Side-chain changes in a nanobody against a FAS1-like dehydratase domain

The starting design was a nanobody (VHH) modelled against a FAS1-like dehydratase domain-containing protein from Chloroflexota. All structures and all shifts in binding described here were predicted, not measured.

Target sequence: MNIKYAKKELDREYYSGPFLITEKLIAQFKNLNITKNQSSIFDNNVSSAEICNLFMPSLHKPDIKIEFGNLVFFAGQTMDLLSDVSSGDTLTASTKLSNVYSKTGRSGKMVFIEWKIIFKNQKNEYVSKIKESFVRIET

Starting nanobody: EVQLVESGGGVVQPGGSLRLSCVASRITFSITPMAWYRQTPGNQRDWLATIQSTGTTNYADSVKGRFTVSRDNAKNTVYLQMNSLRPEDTALYYCRDFGDDYWGQGTLVTVSS

Computed backbone of the complex, before any changes:
Amino acid sequence: MNIKYAKKELDREYYSGPFLITEKLIAQFKNLNITKNQSSIFDNNVSSAEICNLFMPSLHKPDIKIEFGNLVFFAGQTMDLLSDVSSGDTLTASTKLSNVYSKTGRSGKMVFIEWKIIFKNQKNEYVSKIKESFVRIET
Amino acid sequence: EVQLVESGGGVVQPGGSLRLSCVASRITFSITPMAWYRQTPGNQRDWLATIQSTGTTNYADSVKGRFTVSRDNAKNTVYLQMNSLRPEDTALYYCRDFGDDYWGQGTLVTVSS
């Protein structure tokens, strides 16, 4: 069964940013994740690429007009960390719809939407690559 | 479709060295980051090293100072020079092209006395 959505959006790139990385932002991120990296809590000049998660709500995602489902849930995220981030870096993100597919489970049909996000720094080097999934269901 | 072919694996004594190669079939090699990973049985693949198209490198702490990643864009090849090998470096070694999320079949490195 074909899923009706704005198929023109598949693999189309949308850009977000610039996002300036500051010592203050790194300090805030490290304080939220204190149990994960105790040895680096005092160095606010460098952070892991996990800091990119702070910008996920600010990303441009087009409405793809999916004709299925009245409920939407977050279905998961994977993240590749490609470079540390330093104070003074400026990040940009490219976001694209990478897949729309359906599965049938015990509770009926589910439609999955996958987004691919690449964060790059001012040198055009990859900082992180993120795959994010959402699921739509009908009740 | 991308093909990645790793080679250079083998059996070596502790303290020895090996040089791995990964040849990519796609012409976009020069603009994408490449990385090396390794996997032991029953475990997830562990990241080891990344090399950006700019030549910038990053290493996992477990291999920093012992392993060196490099690339030859004219040959569509990335290399991993592994020195001071230890028994815990025994694994299947994979390269990855971040442009396409493709993995090779891997090359086996065994470090044993």

Residues are numbered sequentially along each chain, not by an antibody scheme. All three of the nanobody's binding loops, the CDRs, met the target. In CDR1, P33 rested on target Y126. In CDR2, Q52, T54 and T56 gathered around target E125, while Q52 and N58 hydrogen-bonded to the target backbone at Y126 and L82, respectively. In CDR3, F98 lay against target D80 and L82, R96 formed a salt bridge with target D80, and D101 formed one with target K129.

Each variant was made from, and compared with, the best design so far, called the template.

Variant 1. F98→W + D101→M, when placed in the starting design, shifted predicted binding very unfavorably. The variant could not be placed on the target with confidence, so its contacts were unknown. Tryptophan may have been too bulky beside target D80 and L82, and methionine could not keep the salt bridge to target K129. Either change could have been responsible.

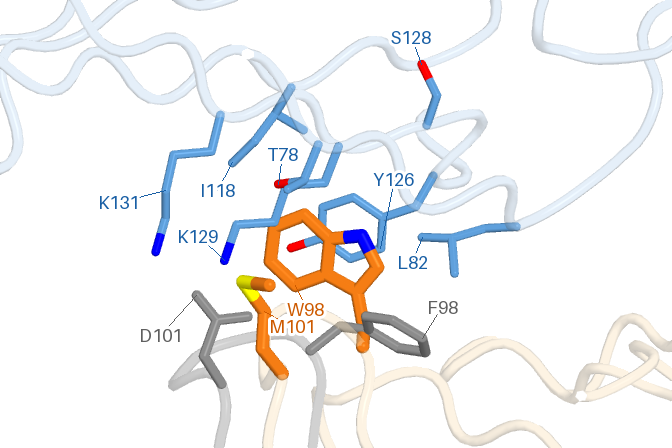
F98→W + D101→M near target L82, Y126, K129 and K131, with old side chains in gray, new ones in orange and target residues in blue. The close-ups each come from a single predicted structure, whose polar contacts are dashed; a bond that most other predictions lack is treated as absent in the text.

Variant 2. Following T50→V + F98→I, predicted binding was enhanced, and this variant became the template. Valine, like the threonine before it, only grazed target L82. Isoleucine kept the contact with target L82 and the backbone hydrogen bond to target K129, but leaned on target Y126 instead of D80. Removing a hydroxyl near leucine and replacing a flat ring with a branched chain may both have suited this nonpolar patch, though their effects were not separated.

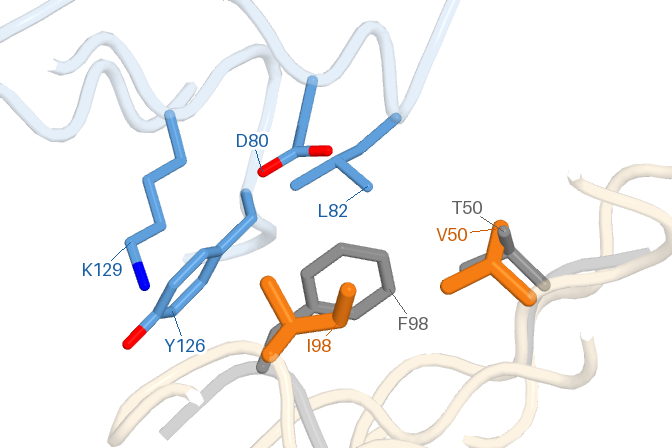
T50→V + F98→I with target D80, L82, Y126 and K129.

Variant 3. Predicted affinity following V50→Y + Q52→M turned out far lower, and no reliable binding arrangement emerged. In the template, Q52 lay against target E125 and Y126 and hydrogen-bonded to the latter's backbone. Methionine lacks the amide for that bond, and tyrosine may have crowded the space beside target L82.

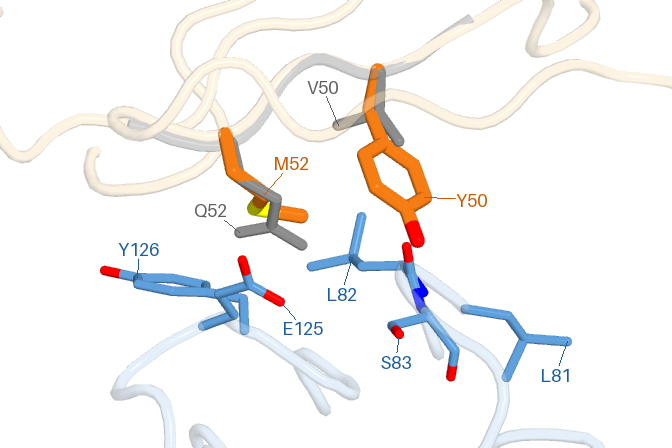
V50→Y + Q52→M, laid onto the template's pose, near target L82, S83, E125 and Y126.

Variant 4. When we introduced G99→W, what we saw was much looser predicted binding. Glycine had hydrogen-bonded to target K116 through its backbone, whereas the variant had no dependable fit to inspect. The large, rigid indole ring may have been hard to accommodate there.

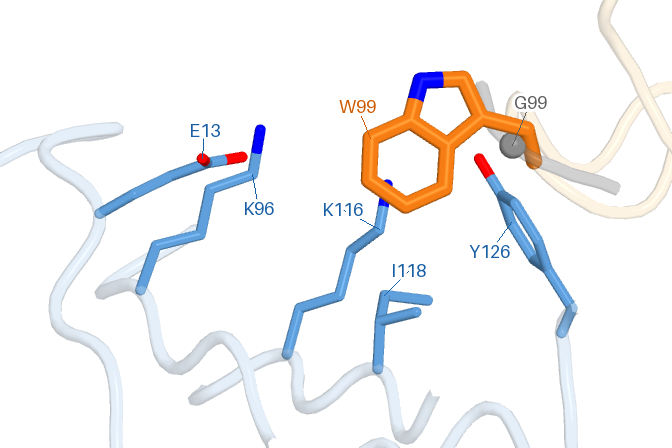
G99→W with target K116, I118 and Y126.

Variant 5. G99→I, when placed in the template, shifted computed binding favorably and was carried forward. Isoleucine preserved the backbone bond to target K116 and added packing against target I118 and Y126. Nearby, binder P33 gained contact with target L82, binder D100 formed a salt bridge with target K116, and binder I98 traded target Y126 for D80. Together with the tryptophan result, this suggested room for a medium-sized hydrophobic side chain that glycine had left unfilled.

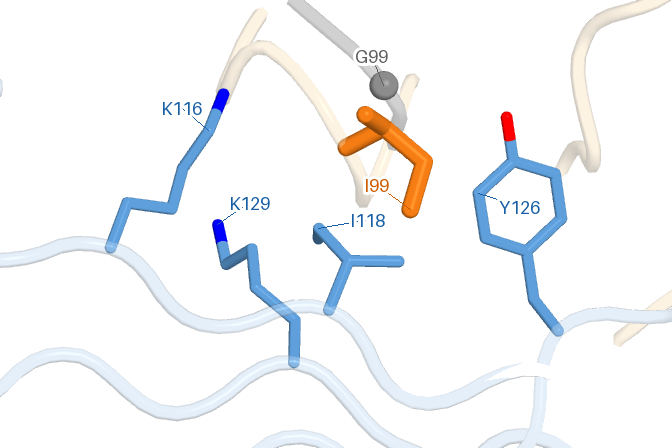
G99→I with target K116, I118, Y126 and K129.

Variant 6. Following D100→G + D101→R, modelled binding was sharply reduced, and the nanobody's placement became uncertain. In the template, D100 paired with target K116, and D101 with target K129 and K131. The changes removed these negative charges and put a positive one in front of the lysines, probably turning attraction into repulsion.

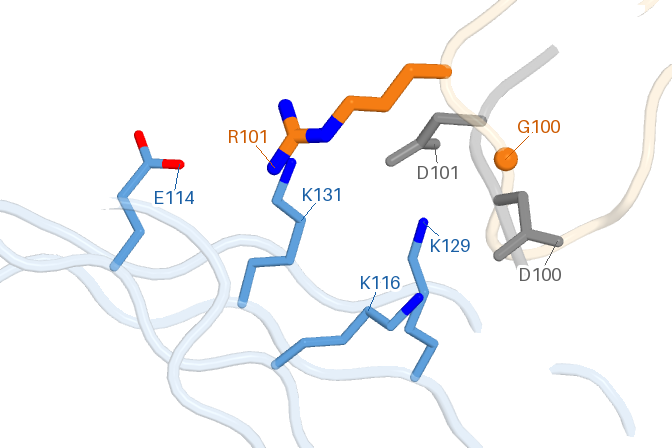
D100→G + D101→R, laid onto the template's pose, near target E114, K116, K129 and K131.

Variant 7. Computed affinity following V50→L turned out lower. By this stage binder V50 sat against target L82, and leucine did too, but binder P33 lost its own contact with that residue. The longer side chain may have disturbed the neighboring packing while adding nothing new.

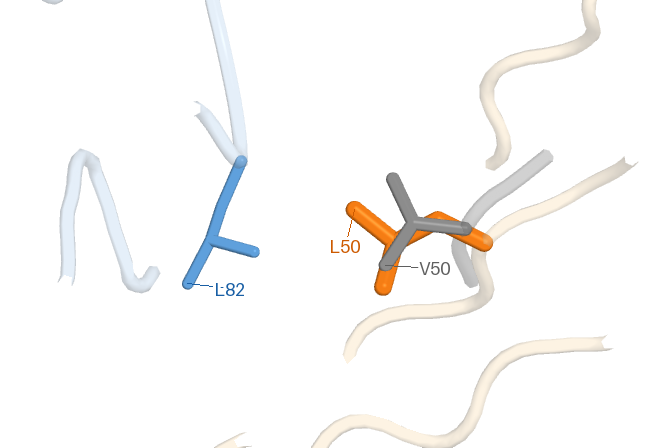
V50→L with target L82.

Variant 8. When we introduced N58→W, the prediction was tighter binding, and the variant became the template. Asparagine had by then been only brushing target L82, S83 and D84. Tryptophan spread across target L81 through D84 and hydrogen-bonded to D84, while binder I99 gained contact with target L82. An indole offers a broad face and an NH donor, a combination that seemed to suit this partly nonpolar, partly acidic stretch.

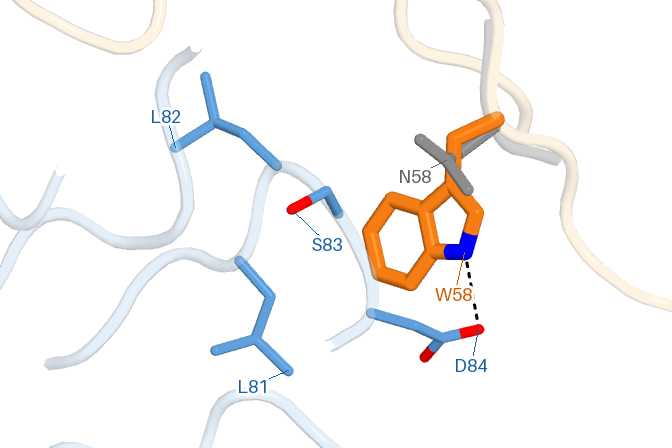
N58→W with target L81, L82, S83 and D84.

Variant 9. R96→G + D101→G, when placed in the template, shifted predicted binding very unfavorably, leaving no trustworthy model of the complex. Glycines could not replace the salt bridges from binder R96 to target D80 or from binder D101 to target K129 and K131. Each old side chain also sat near a like charge on the target, but any relief from that repulsion was apparently outweighed. The glycines may also have made CDR3 too flexible.

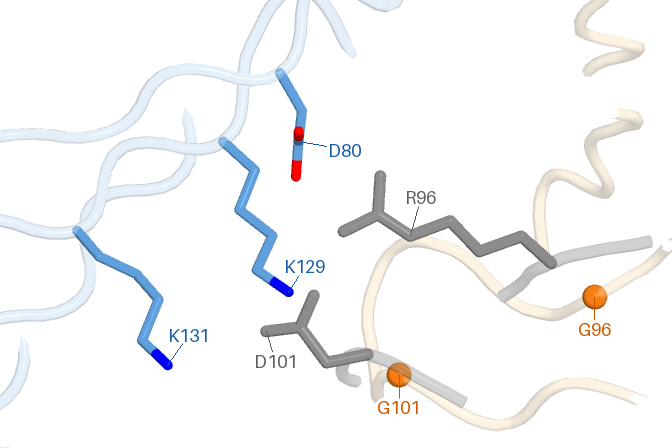
R96→G + D101→G with target D80, K129 and K131.

Variant 10. Following Q52→N, predicted binding was greatly reduced, and no convincing placement was found. Asparagine has the same amide as glutamine on a chain one carbon shorter. A plausible reading is that it could no longer reach the backbone of target Y126, so keeping the chemical group was not enough.

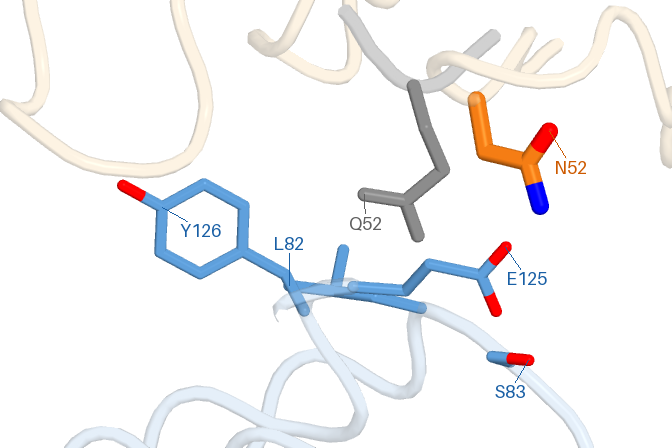
Q52→N with target L82, S83, E125 and Y126.

Variant 11. Expected affinity following Q52→Y turned out far lower, again without a reliable complex. Tyrosine has ample length, but its rigid ring and hydroxyl probably could not copy glutamine's fit against target E125 and Y126. Every replacement tried here was consistent with a need for both glutamine's reach and its amide.

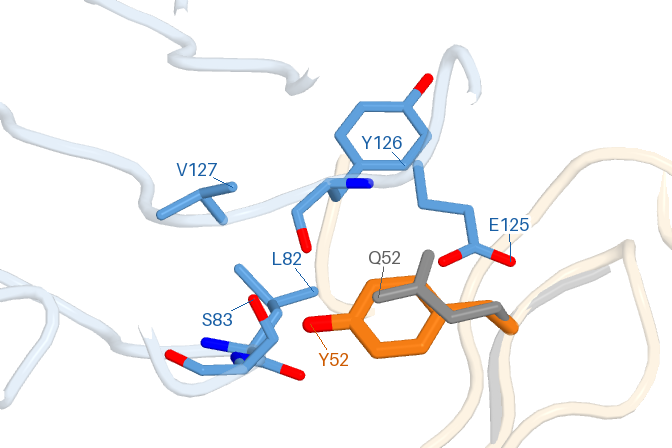
Q52→Y, laid onto the template's pose, near target L82, E125, Y126 and V127.

Variant 12. When we introduced I31→M, predicted binding held about steady, and the template kept its isoleucine. Both side chains merely skimmed target Y126, as one would expect at the rim of an interface. Binder I99 lost its contact with target L82 at no evident cost.

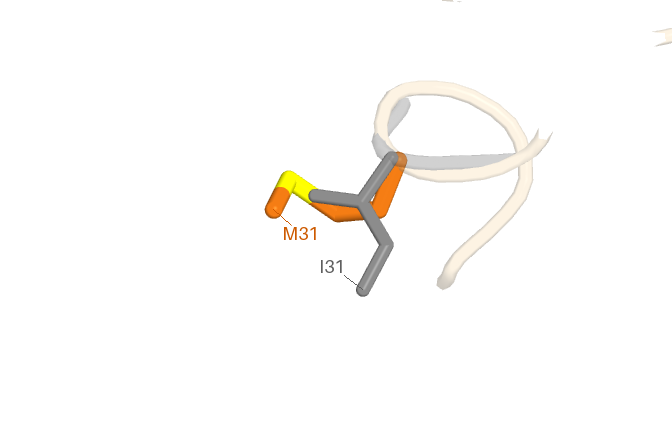
I31→M, with no target residue close enough to be drawn.

Variant 13. W58→E, when placed in the template, shifted modelled binding very unfavorably. Glutamate made only glancing contact with target L82 and S83, giving up tryptophan's broad packing and its hydrogen bond to target D84. Binder V50 and I99 also came away from target L82. The lost surface probably mattered, and a negative charge near target D84 may have added to the cost.

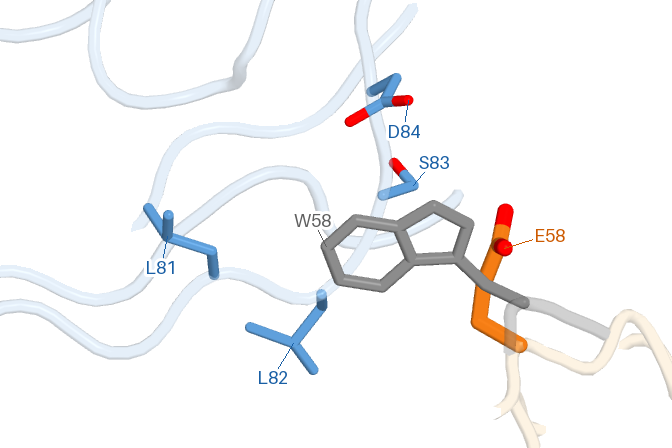
W58→E with target L81, L82, S83 and D84.

Variant 14. Following R96→W + I99→V, computed binding was severely reduced, and the variant's position on the target was unresolved. Tryptophan could not supply arginine's salt bridge to target D80, and valine offered less surface than isoleucine to target L82, I118 and Y126. The first change was chemically the more drastic, but its share of the loss was unknown.

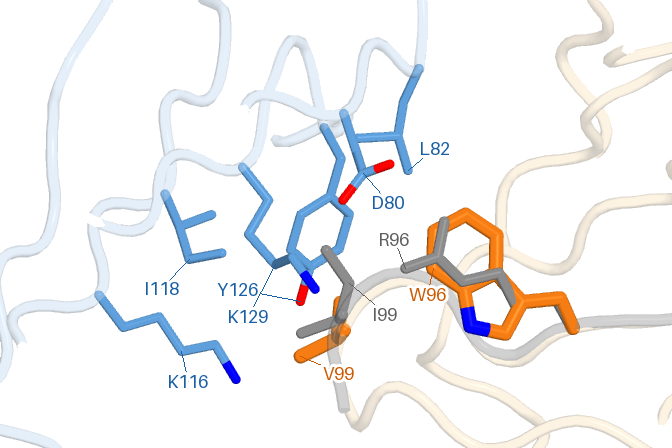
R96→W + I99→V, laid onto the template's pose, near target D80, L82, I118 and Y126.

Variant 15. Predicted affinity following T56→K + D101→E turned out far lower. Glutamate kept the salt bridges to target K129 and K131 and also packed against those lysines. In CDR2, however, the new lysine hydrogen-bonded to target S83 in place of threonine's partner, E125. Binder Q52 lost its packing on target E125, binder T54 lost its hydrogen bond to it, and binder P33 left target L82. This pointed to the CDR2 change as the likelier cause, although neither change was tried alone.

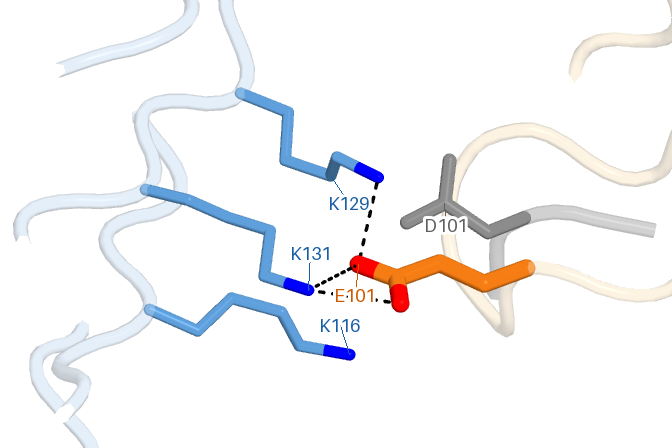
D101→E with target K116, K129 and K131.

Variant 16. When we introduced T56→H + D101→Y, the prediction was much looser binding, with no credible arrangement of the two proteins. Histidine may not have matched threonine's compact hydrogen bond to target E125, and neutral tyrosine could not form salt bridges with target K129 and K131. The two effects could not be told apart.

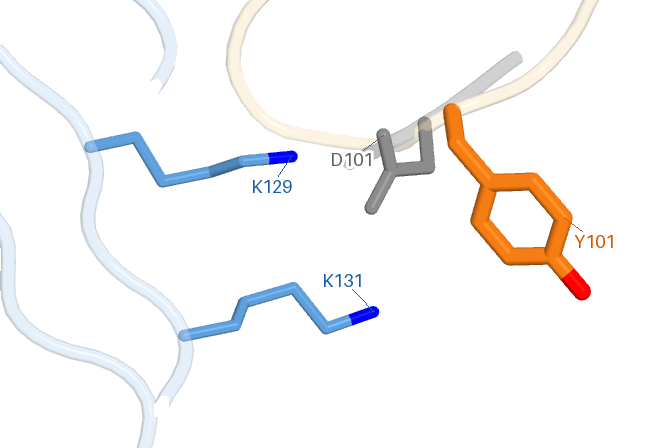
D101→Y, laid onto the template's pose, near target K129 and K131.

The best design overall was variant 8, which carried T50→V + N58→W + F98→I + G99→I. It was predicted to bind far better than the starting design, and its interface was modelled with confidence.

Final nanobody: EVQLVESGGGVVQPGGSLRLSCVASRITFSITPMAWYRQTPGNQRDWLAVIQSTGTTWYADSVKGRFTVSRDNAKNTVYLQMNSLRPEDTALYYCRDIIDDYWGQGTLVTVSS

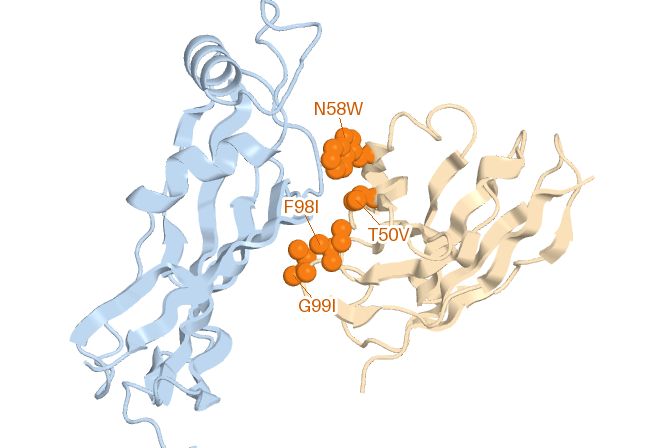
The whole final complex, with the target in pale blue, the binder in pale orange and the side chains that differ from the start as orange spheres.

Against this target, the predictions favored a binder that covered the nonpolar surface around target L82, I118 and Y126 with closely fitted side chains. On the binder, the clearest gains came from isoleucine at 99 and from tryptophan at 58, which also hydrogen-bonded to target D84. Valine at 50 and isoleucine at 98 helped as a pair, and binder P33 completed the patch. Around it, the predictions favored keeping the binder's polar partners: glutamine at 52 for the backbone of target Y126, small hydroxyl side chains at 54 and 56 for target E125, arginine at 96 for target D80, and acidic residues at 100 and 101 for target K116, K129 and K131. Support for these, apart from Q52, came only from contacts or combined changes.

The predictions disfavored side chains larger than valine at binder position 50, every replacement tried at 52, glutamate at 58, tryptophan at 99, and combinations that stripped CDR3 of its salt bridges or drew CDR2 away from target E125.